Nanobody design against tRNA1Val (Adenine37-N6)-methyltransferase

The target was tRNA1Val (Adenine37-N6)-methyltransferase from Hydrotalea.

Target sequence: MKVCTDACLFGAILANYLQKQKLNSLADIGTGTGLLSLMVAQKNKCLIDAYEIDENAALQAEQNFNRSPWHAQLRLIKGNIKTLHINKSYDWIICNPPFYENSLKSNNQHKNIAMHSQELLLEDVLNICNKCLNEQGKFAVLLPYFRSTAFISMAHQKKFFLEYKMDVKPSPKHHFFRAICIFSKQPTPLLADDTLTIREVNNNYTLPFTELLKDYYLFL

Starting nanobody, numbered sequentially along the chain: EVQLLESGGGLVQPGGSLRLSCAASGRTSSISAMGWFRQAPGKGREFVATIRVKRDTTYYGDSVKGRFTISRDNSKNTAYLQMNSLRAEDTAVYYCAAALNVFGPNTEPDDYTYWGQGTQVTVSS

Modelled complex:
Amino acid sequence: MKVCTDACLFGAILANYLQKQKLNSLADIGTGTGLLSLMVAQKNKCLIDAYEIDENAALQAEQNFNRSPWHAQLRLIKGNIKTLHINKSYDWIICNPPFYENSLKSNNQHKNIAMHSQELLLEDVLNICNKCLNEQGKFAVLLPYFRSTAFISMAHQKKFFLEYKMDVKPSPKHHFFRAICIFSKQPTPLLADDTLTIREVNNNYTLPFTELLKDYYLFL
Amino acid sequence: EVQLLESGGGLVQPGGSLRLSCAASGRTSSISAMGWFRQAPGKGREFVATIRVKRDTTYYGDSVKGRFTISRDNSKNTAYLQMNSLRAEDTAVYYCAAALNVFGPNTEPDDYTYWGQGTQVTVSS
Repeated sequence: MKVCTDACLFGAILANYLQKQKLNSLADIGTGTGLLSLMVAQKNKCLIDAYEIDENAALQAEQNFNRSPWHAQLRLIKGNIKTLHINKSYDWIICNPPFYENSLKSNNQHKNIAMHSQELLLEDVLNICNKCLNEQGKFAVLLPYFRSTAFISMAHQKKFFLEYKMDVKPSPKHHFFRAICIFSKQPTPLLADDTLTIREVNNNYTLPFTELLKDYYLFL
Repeated sequence: EVQLLESGGGLVQPGGSLRLSCAASGRTSSISAMGWFRQAPGKGREFVATIRVKRDTTYYGDSVKGRFTISRDNSKNTAYLQMNSLRAEDTAVYYCAAALNVFGPNTEPDDYTYWGQGTQVTVSS
């Protein structure tokens, strides 16, 4: 399984956060090879529907689920959740949406179309959550840091209330590059607002990062 | 790691005051919250107060709200618990704790990674 550090951190935070939640059902939107779903299933008994549109990724995710000890909790659903006829509401939705970090080059019209499509995908996450979450439902998203304020404002306008925020930087010398946000459909105060640095100046992992990932070191 | 050293416990009369200190040493930049718990004989650890290192946000247990104040000195990596209007039921061993991550109010012992050895507070005539 190919592993990205920020996705692993998101999965670890979700797995720990969900242990204090009451949930039976969760949707993982754009699961890729199934990383978030597997990490959540390791620590939580909820049933997980993992959605993936890319055929090759979906096949790999299904293989990963079947080989795992948690296969009974995990179901791969191939397709686009925006167009699937879903007669089901979820207690939780999680999403690591695709994004591009590079700025658009001057007059590249093809890159402009791709970037516009990516921004619509973030709004699409909110529309999916509005349609597919139970009334008491919650959702979590991993975002580029510089998009987080605008996304939080957009979510609030659609009556999703920020409950948790974690701003992440690669090291003390870097700027924040990711934000992990959890929203509730019900009004809530912000329960936690924290920061995490992945590596020390000496390039070793920080204690907070290691603490979160400790149960996953044996598999990596 | 992180080491925690409590001080300031002792014997005090009902209605009196004490100030507990918890000095953190080691990799203190990793601490996201510092808290106080207490344990009376025959009981489990009860949440008393917590303070966020980065935001100075505080939370208090219902039994101490309005009487106890948690604070912190960033320059000394030290958390304080000012205990006023002490009652016999406040008699307990008080433990300092440090969390590396925050997922909410951090009111449960399992939210904390490092613990001090405790300091006795006795409220007695």

All structures and changes in binding described here were computed, and none was measured.

Round 1. The starting design, the first template, received R27W, N101V and Y114S. In CDR1, R27 formed a salt bridge with target E200 and lay against L207. In CDR3, N101 hydrogen-bonded to the target's P208 backbone and touched L212, while Y114 grazed L207. Predicted affinity was essentially unchanged, and the template stayed. W27 rested on E200 and L207, V101 kept only L212, and S114 made no lasting contact. New backbone hydrogen bonds from binder V102 to target Y164 and D194 may have offset the lost polar contacts.

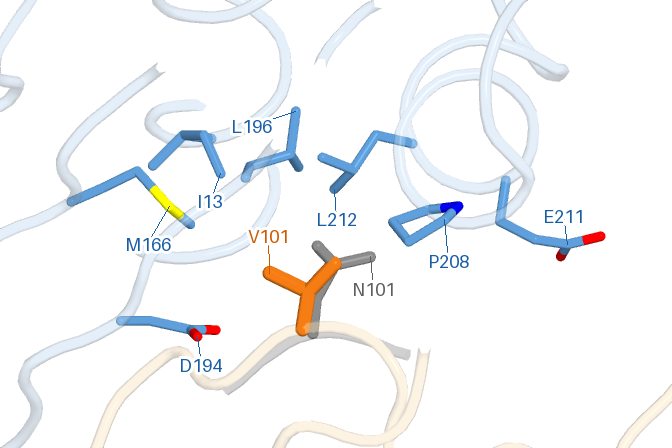
N101V near target P208, E211 and L212, with the old side chain gray, the new one orange and target residues blue. These views use one predicted model apiece and draw its polar contacts as dashes; the description keeps to bonds found in a majority of the models.

Round 2. The replacements were K54R in CDR2 and D111E in CDR3. K54 paired with target D194 and hydrogen-bonded to T195, while D111 paired with target K20. Computed binding went up, and this became the template. R54 kept the salt bridge and the bond to T195's side chain. E111 lay against K20, and neighboring binder D110 took over that salt bridge. Arginine's broad charged group may suit this acidic strand, though either replacement could have been responsible.

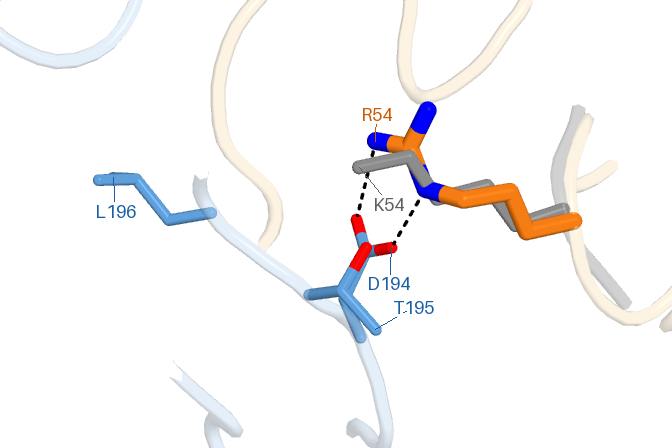
K54R beside target D194, T195 and L196.

Round 3. S30P, L100I, F103S and Y114L came together. S30 and L100 sat on the target helix carrying L207 and P208, which Y114 just brushed, and F103 nestled among target I13, N16, Y17, Y164 and L212. Predicted affinity fell sharply, and the variant was dropped. It could not be placed on the target with confidence. Serine probably left F103's largely hydrophobic pocket unfilled, but the other replacements may also have hurt.

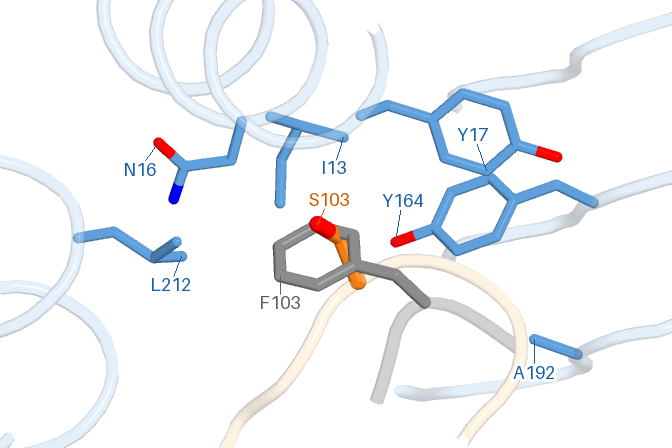
F103S among target I13, N16, Y17, Y164 and L212.

Round 4. R54K and E111D restored the original residues facing target D194 and K20, alongside N101F and P105R. N101 had hydrogen-bonded to target P208 and E211, and P105 had skimmed L191. The predicted effect was negative, so the template stood. K54 paired with target D167 and D193, D111 paired with K20, and R105 found no partner. F101 lay on the helix without asparagine's hydrogen bonds and binder F103 lost target L212, suggesting that the added ring disturbed CDR3.

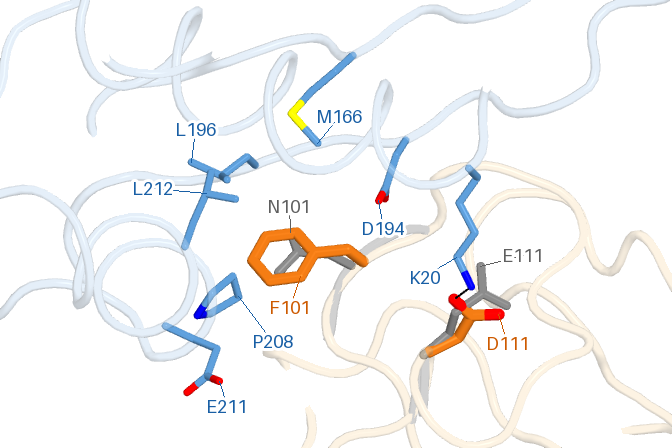
N101F and E111D with target K20, P208, E211 and L212.

Round 5. R55H and L100H introduced histidines. R55 in CDR2 had held target D193 through a salt bridge and a backbone hydrogen bond, and L100 had covered target L207, P208 and E211. Computed binding dropped steeply, and neither was kept. H55 retained the hydrogen bond but not the salt bridge, as expected for a mostly neutral side chain. H100 touched the same residues as leucine, but its polar ring probably suited them less well.

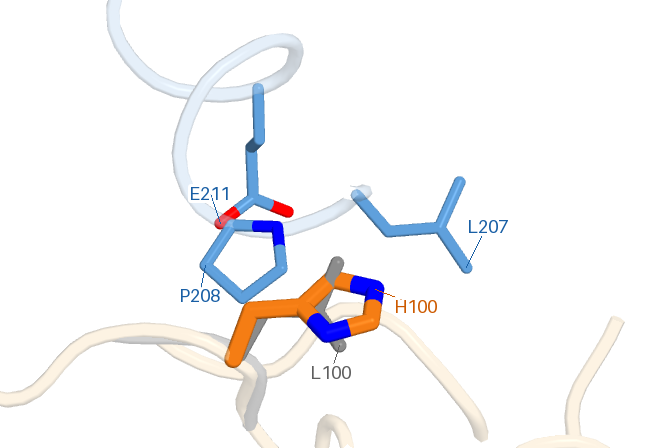
L100H against target L207, P208 and E211.

Round 6. R27G and R55M replaced the arginines paired with target E200 and D193. Predicted affinity decreased, leaving the template in place. G27 made no lasting contact, and nearby binder S30 lost target L207. M55 spread over target L190, A192 and D193, but that nonpolar contact apparently could not make up for two missing salt bridges.

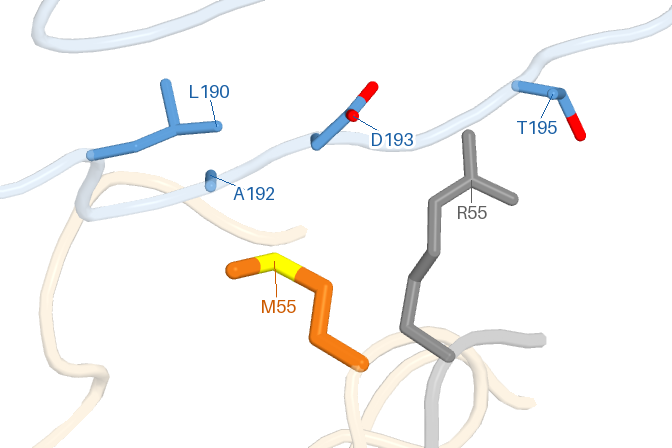
R55M beside target L190, A192 and D193.

Round 7. This round combined S32F, Y59M, F103D and Y114V. S32 hydrogen-bonded to target D194, F103 filled its pocket, and Y59 and Y114 lightly touched target L191 and L207, respectively. The predicted effect was strongly negative, and the variant was discarded. No reliable binding position emerged. Burying aspartate near target I13 and L212 would be costly, and phenylalanine at 32 could not supply serine's hydrogen bond, so both were plausible causes.

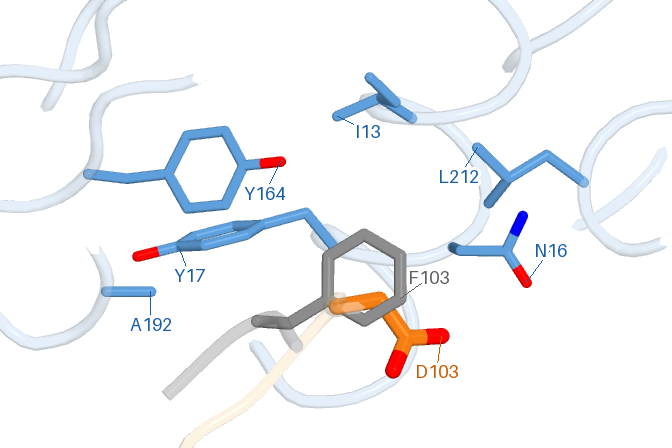
F103D, laid onto the earlier design's pose, among target I13, N16, Y17, Y164 and L212.

Round 8. R54K was paired with L100I, changing the residues on target D194 and T195 and on the L207 helix. Predicted affinity fell a long way, and the template was retained. K54 only skimmed the strand. I100 kept leucine's partners, but binder S32 lost target D194 and F103 lost Y164. Isoleucine's branching near the backbone may have shifted CDR3, compounding the weaker hold at 54.

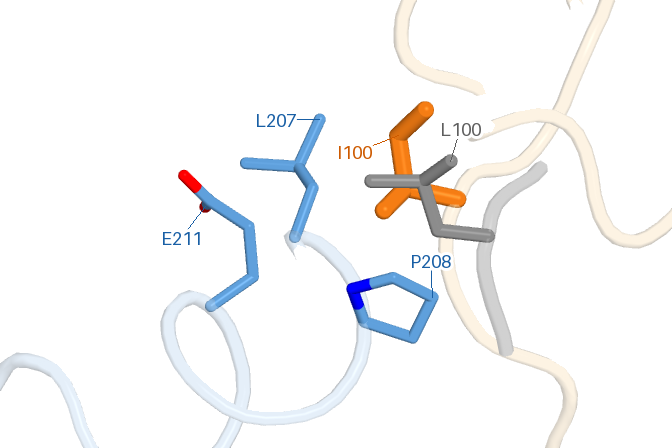
L100I against target L207, P208 and E211.

Round 9. The replacements were S32K, R52Q, T57I and F103L. S32 bonded to target D194, R52 by now only grazed L191 to D193, T57 had no lasting contact, and F103 occupied the pocket. Computed binding went up, making this the template. K32 reached target D194, T195 and P208, Q52 hydrogen-bonded to the L191 and D193 backbone, and I57 covered A192. The smaller L103 touched target N16 and Y164, and binder R54 shifted to pair with D167 and D193. Fuller coverage of the strand probably helped, though no single replacement could be credited.

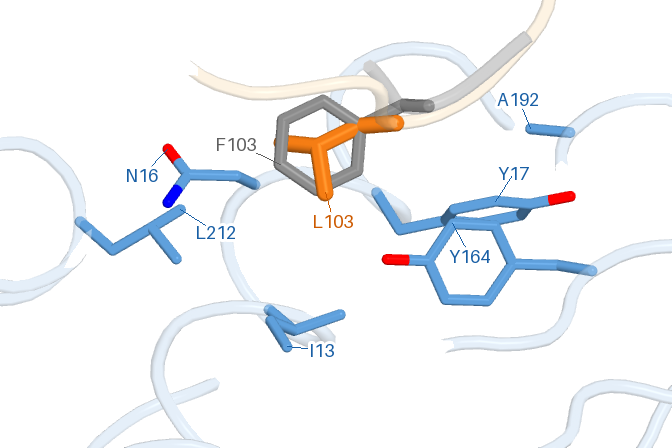
F103L among target I13, N16, Y17, Y164 and L212.

Round 10. S30R, R54L, R55G and L103K were tried together. S30 lay on target L207 and P208, the two arginines paired with D167 and D193, and L103 touched N16 and Y164. Predicted affinity decreased drastically, and all four were set aside. The modelled complex was too uncertain to read. Stripping positive charge from the acidic patch while pushing lysine into the pocket probably undermined two anchors at once.

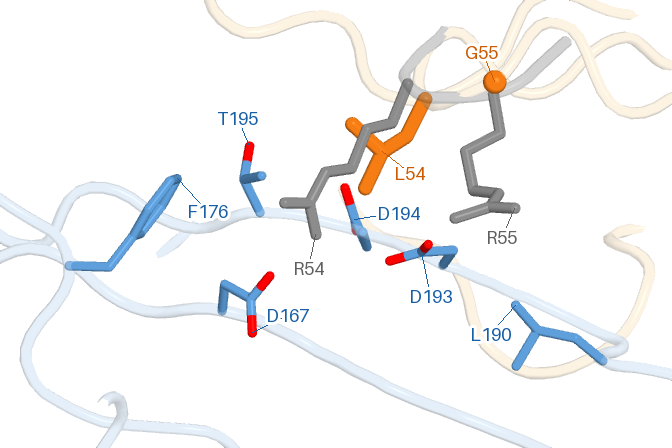
R54L and R55G, laid onto the earlier design's pose, near target D167, D193, D194 and T195.

Round 11. Q52Y replaced the glutamine bonded to the target's L191 and D193 backbone, and E111V the glutamate now paired with K20. Computed binding went down, and the template held. Y52 touched only target A192, and V111 scarcely reached K20. Losing both the hydrogen bonds and the charge pair was the likely cost.

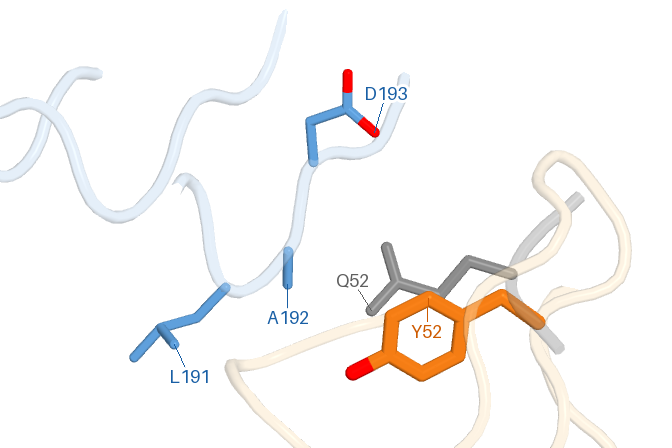
Q52Y beside target L191, A192 and D193.

Round 12. R55Y and Y59L both lay in CDR2, where R55 paired with target D193 and Y59 now rested on L191 and bonded to its backbone. The predicted effect was negative, so neither carried forward. Y55 touched D193 without a salt bridge, and L59 lost steady contact. Tyrosine presumably could not stand in for the charge, nor leucine for tyrosine's reach and hydroxyl.

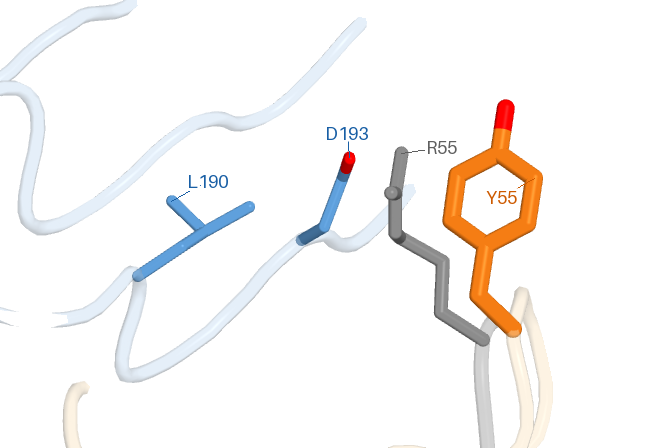
R55Y beside target L190 and D193.

Round 13. R55A shortened the partner of target D193, and G104F enlarged a CDR3 glycine that barely reached L191 and A192. Predicted affinity fell heavily, and the variant was rejected. A55 lost the salt bridge. F104 met target L191, but binder R27 and S30 lost their contacts with the L207 helix. Besides the missing charge, bulk in place of a flexible glycine may have tilted the nanobody.

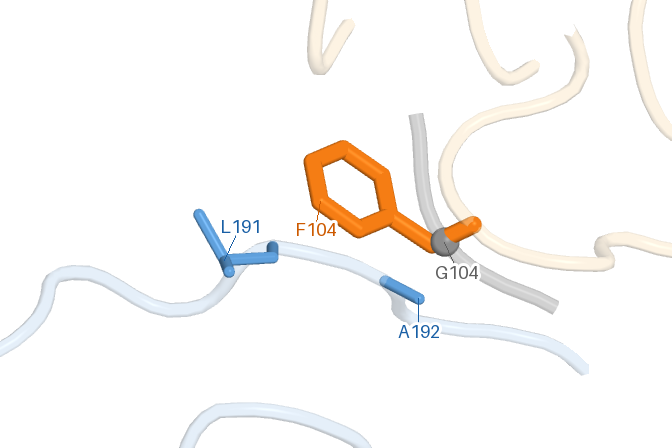
G104F beside target L191 and A192.

Round 14. R54S and N101L altered the arginine spanning target D167 and D193 to T195, and the asparagine bonded to P208. Computed binding went far down, leaving the template unchanged. S54 managed just a hydrogen bond to the target's D193 backbone, and L101 touched only L212. Since valine at 101 had been tolerated in round 1, the lost salt bridges at 54 were the likelier cause.

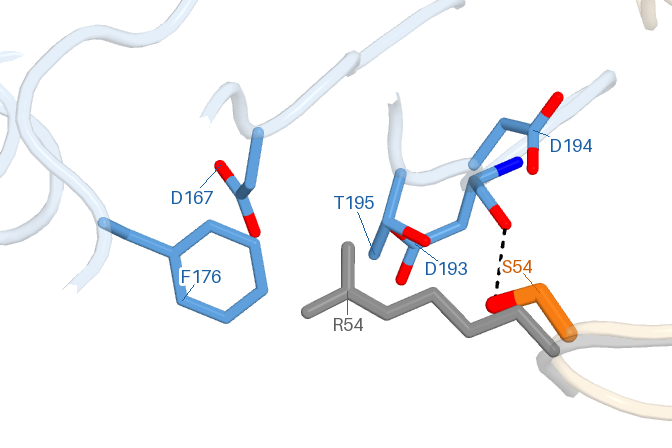
R54S near target D167, D193, D194 and T195.

Round 15. R54K, I57T and E111D restored starting residues opposite the target's acidic patch, A192 and K20, while N101F replaced the asparagine on P208. Predicted affinity decreased, and none was adopted. K54 and D111 still formed salt bridges, but K54 lacked arginine's bond to the target's D194 backbone, T57 left A192, and F101 lost P208. Keeping the charges was apparently not enough without these other contacts.

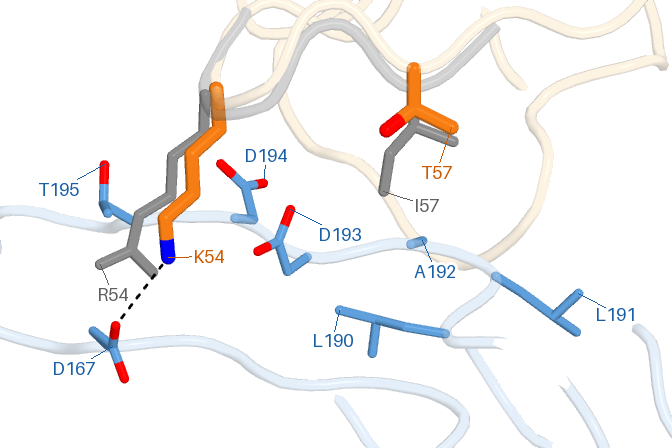
R54K and I57T near target D167, A192, D193 and D194.

Round 16. M34T, V53F and P105L changed one residue in each CDR, none in steady contact with the target. Predicted affinity rose, and this became the template. L105 settled on target L191, and binder K32 gained a salt bridge with D194 while giving up other contacts. The leucine pairing offered a plausible explanation, although T34 and F53, still away from the target, may have helped by shaping the loops.

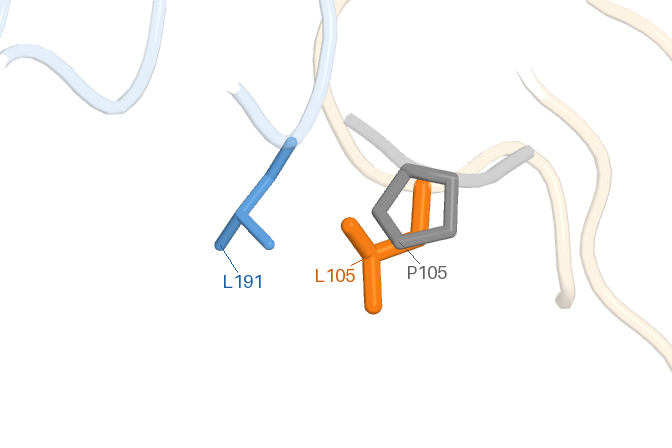
P105L beside target L191.

Round 17. The replacements were K32N, I57W and T113H. K32 paired with target D194 and bonded to the T195 backbone, I57 covered A192, and T113 hydrogen-bonded to E211. Computed binding went down, and the template stayed. W57 spread across target L190 to D193, but N32 and H113 merely touched their partners. The wider contact seemingly did not repay the lost salt bridge and hydrogen bonds.

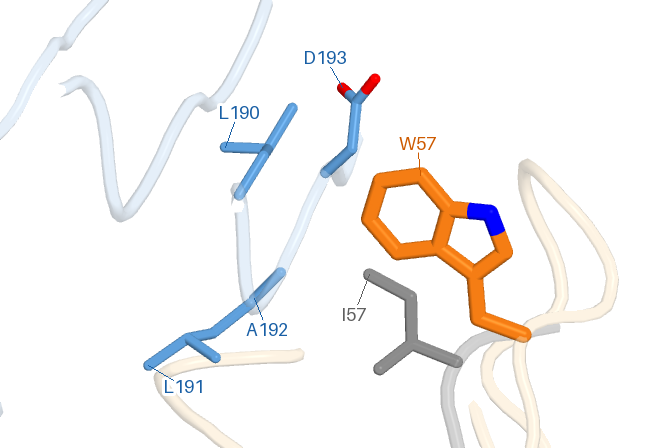
I57W over target L190, L191, A192 and D193.

The best design came from round 16 and carried S32K, M34T, R52Q, V53F, K54R, T57I, F103L, P105L and D111E. Its interface was confidently modelled, and its predicted affinity was far above the starting design's.

Final sequence: EVQLLESGGGLVQPGGSLRLSCAASGRTSSIKATGWFRQAPGKGREFVATIQFRRDITYYGDSVKGRFTISRDNSKNTAYLQMNSLRAEDTAVYYCAAALNVLGLNTEPDEYTYWGQGTQVTVSS

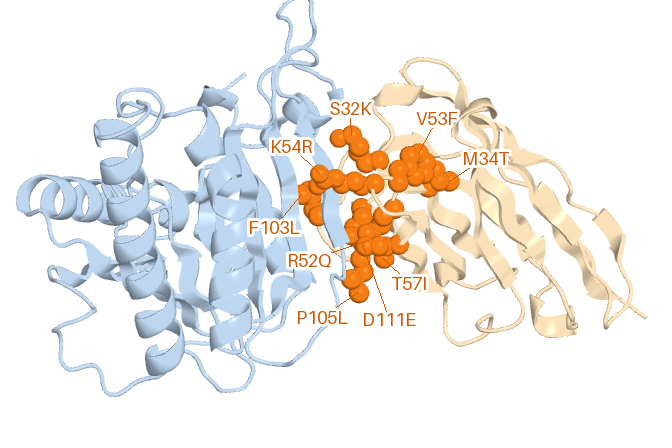
The whole final complex, with the target pale blue, the binder pale orange and side chains that differ from the start as orange spheres.

Replacements always came in groups, so preferences at single positions remain inferences. The predictions favored positive charge against target D167, D193 and D194, supplied by lysine at binder position 32 and arginines at 54 and 55. They favored hydrophobic side chains elsewhere: leucine at 100 on the L207 helix, leucine or phenylalanine at 103 in the pocket by I13, N16 and L212, isoleucine at 57 on A192, and leucine at 105 on L191. Around these, the best design placed acidic residues at 110 and 111 by target K20 and R27 by E200, with hydrogen bonds from binder Y59, N101 and T113. The predictions argued against removing either CDR2 arginine, putting a polar or charged residue at 103, substituting isoleucine or histidine at 100, or adding an aromatic ring at 101 or 104.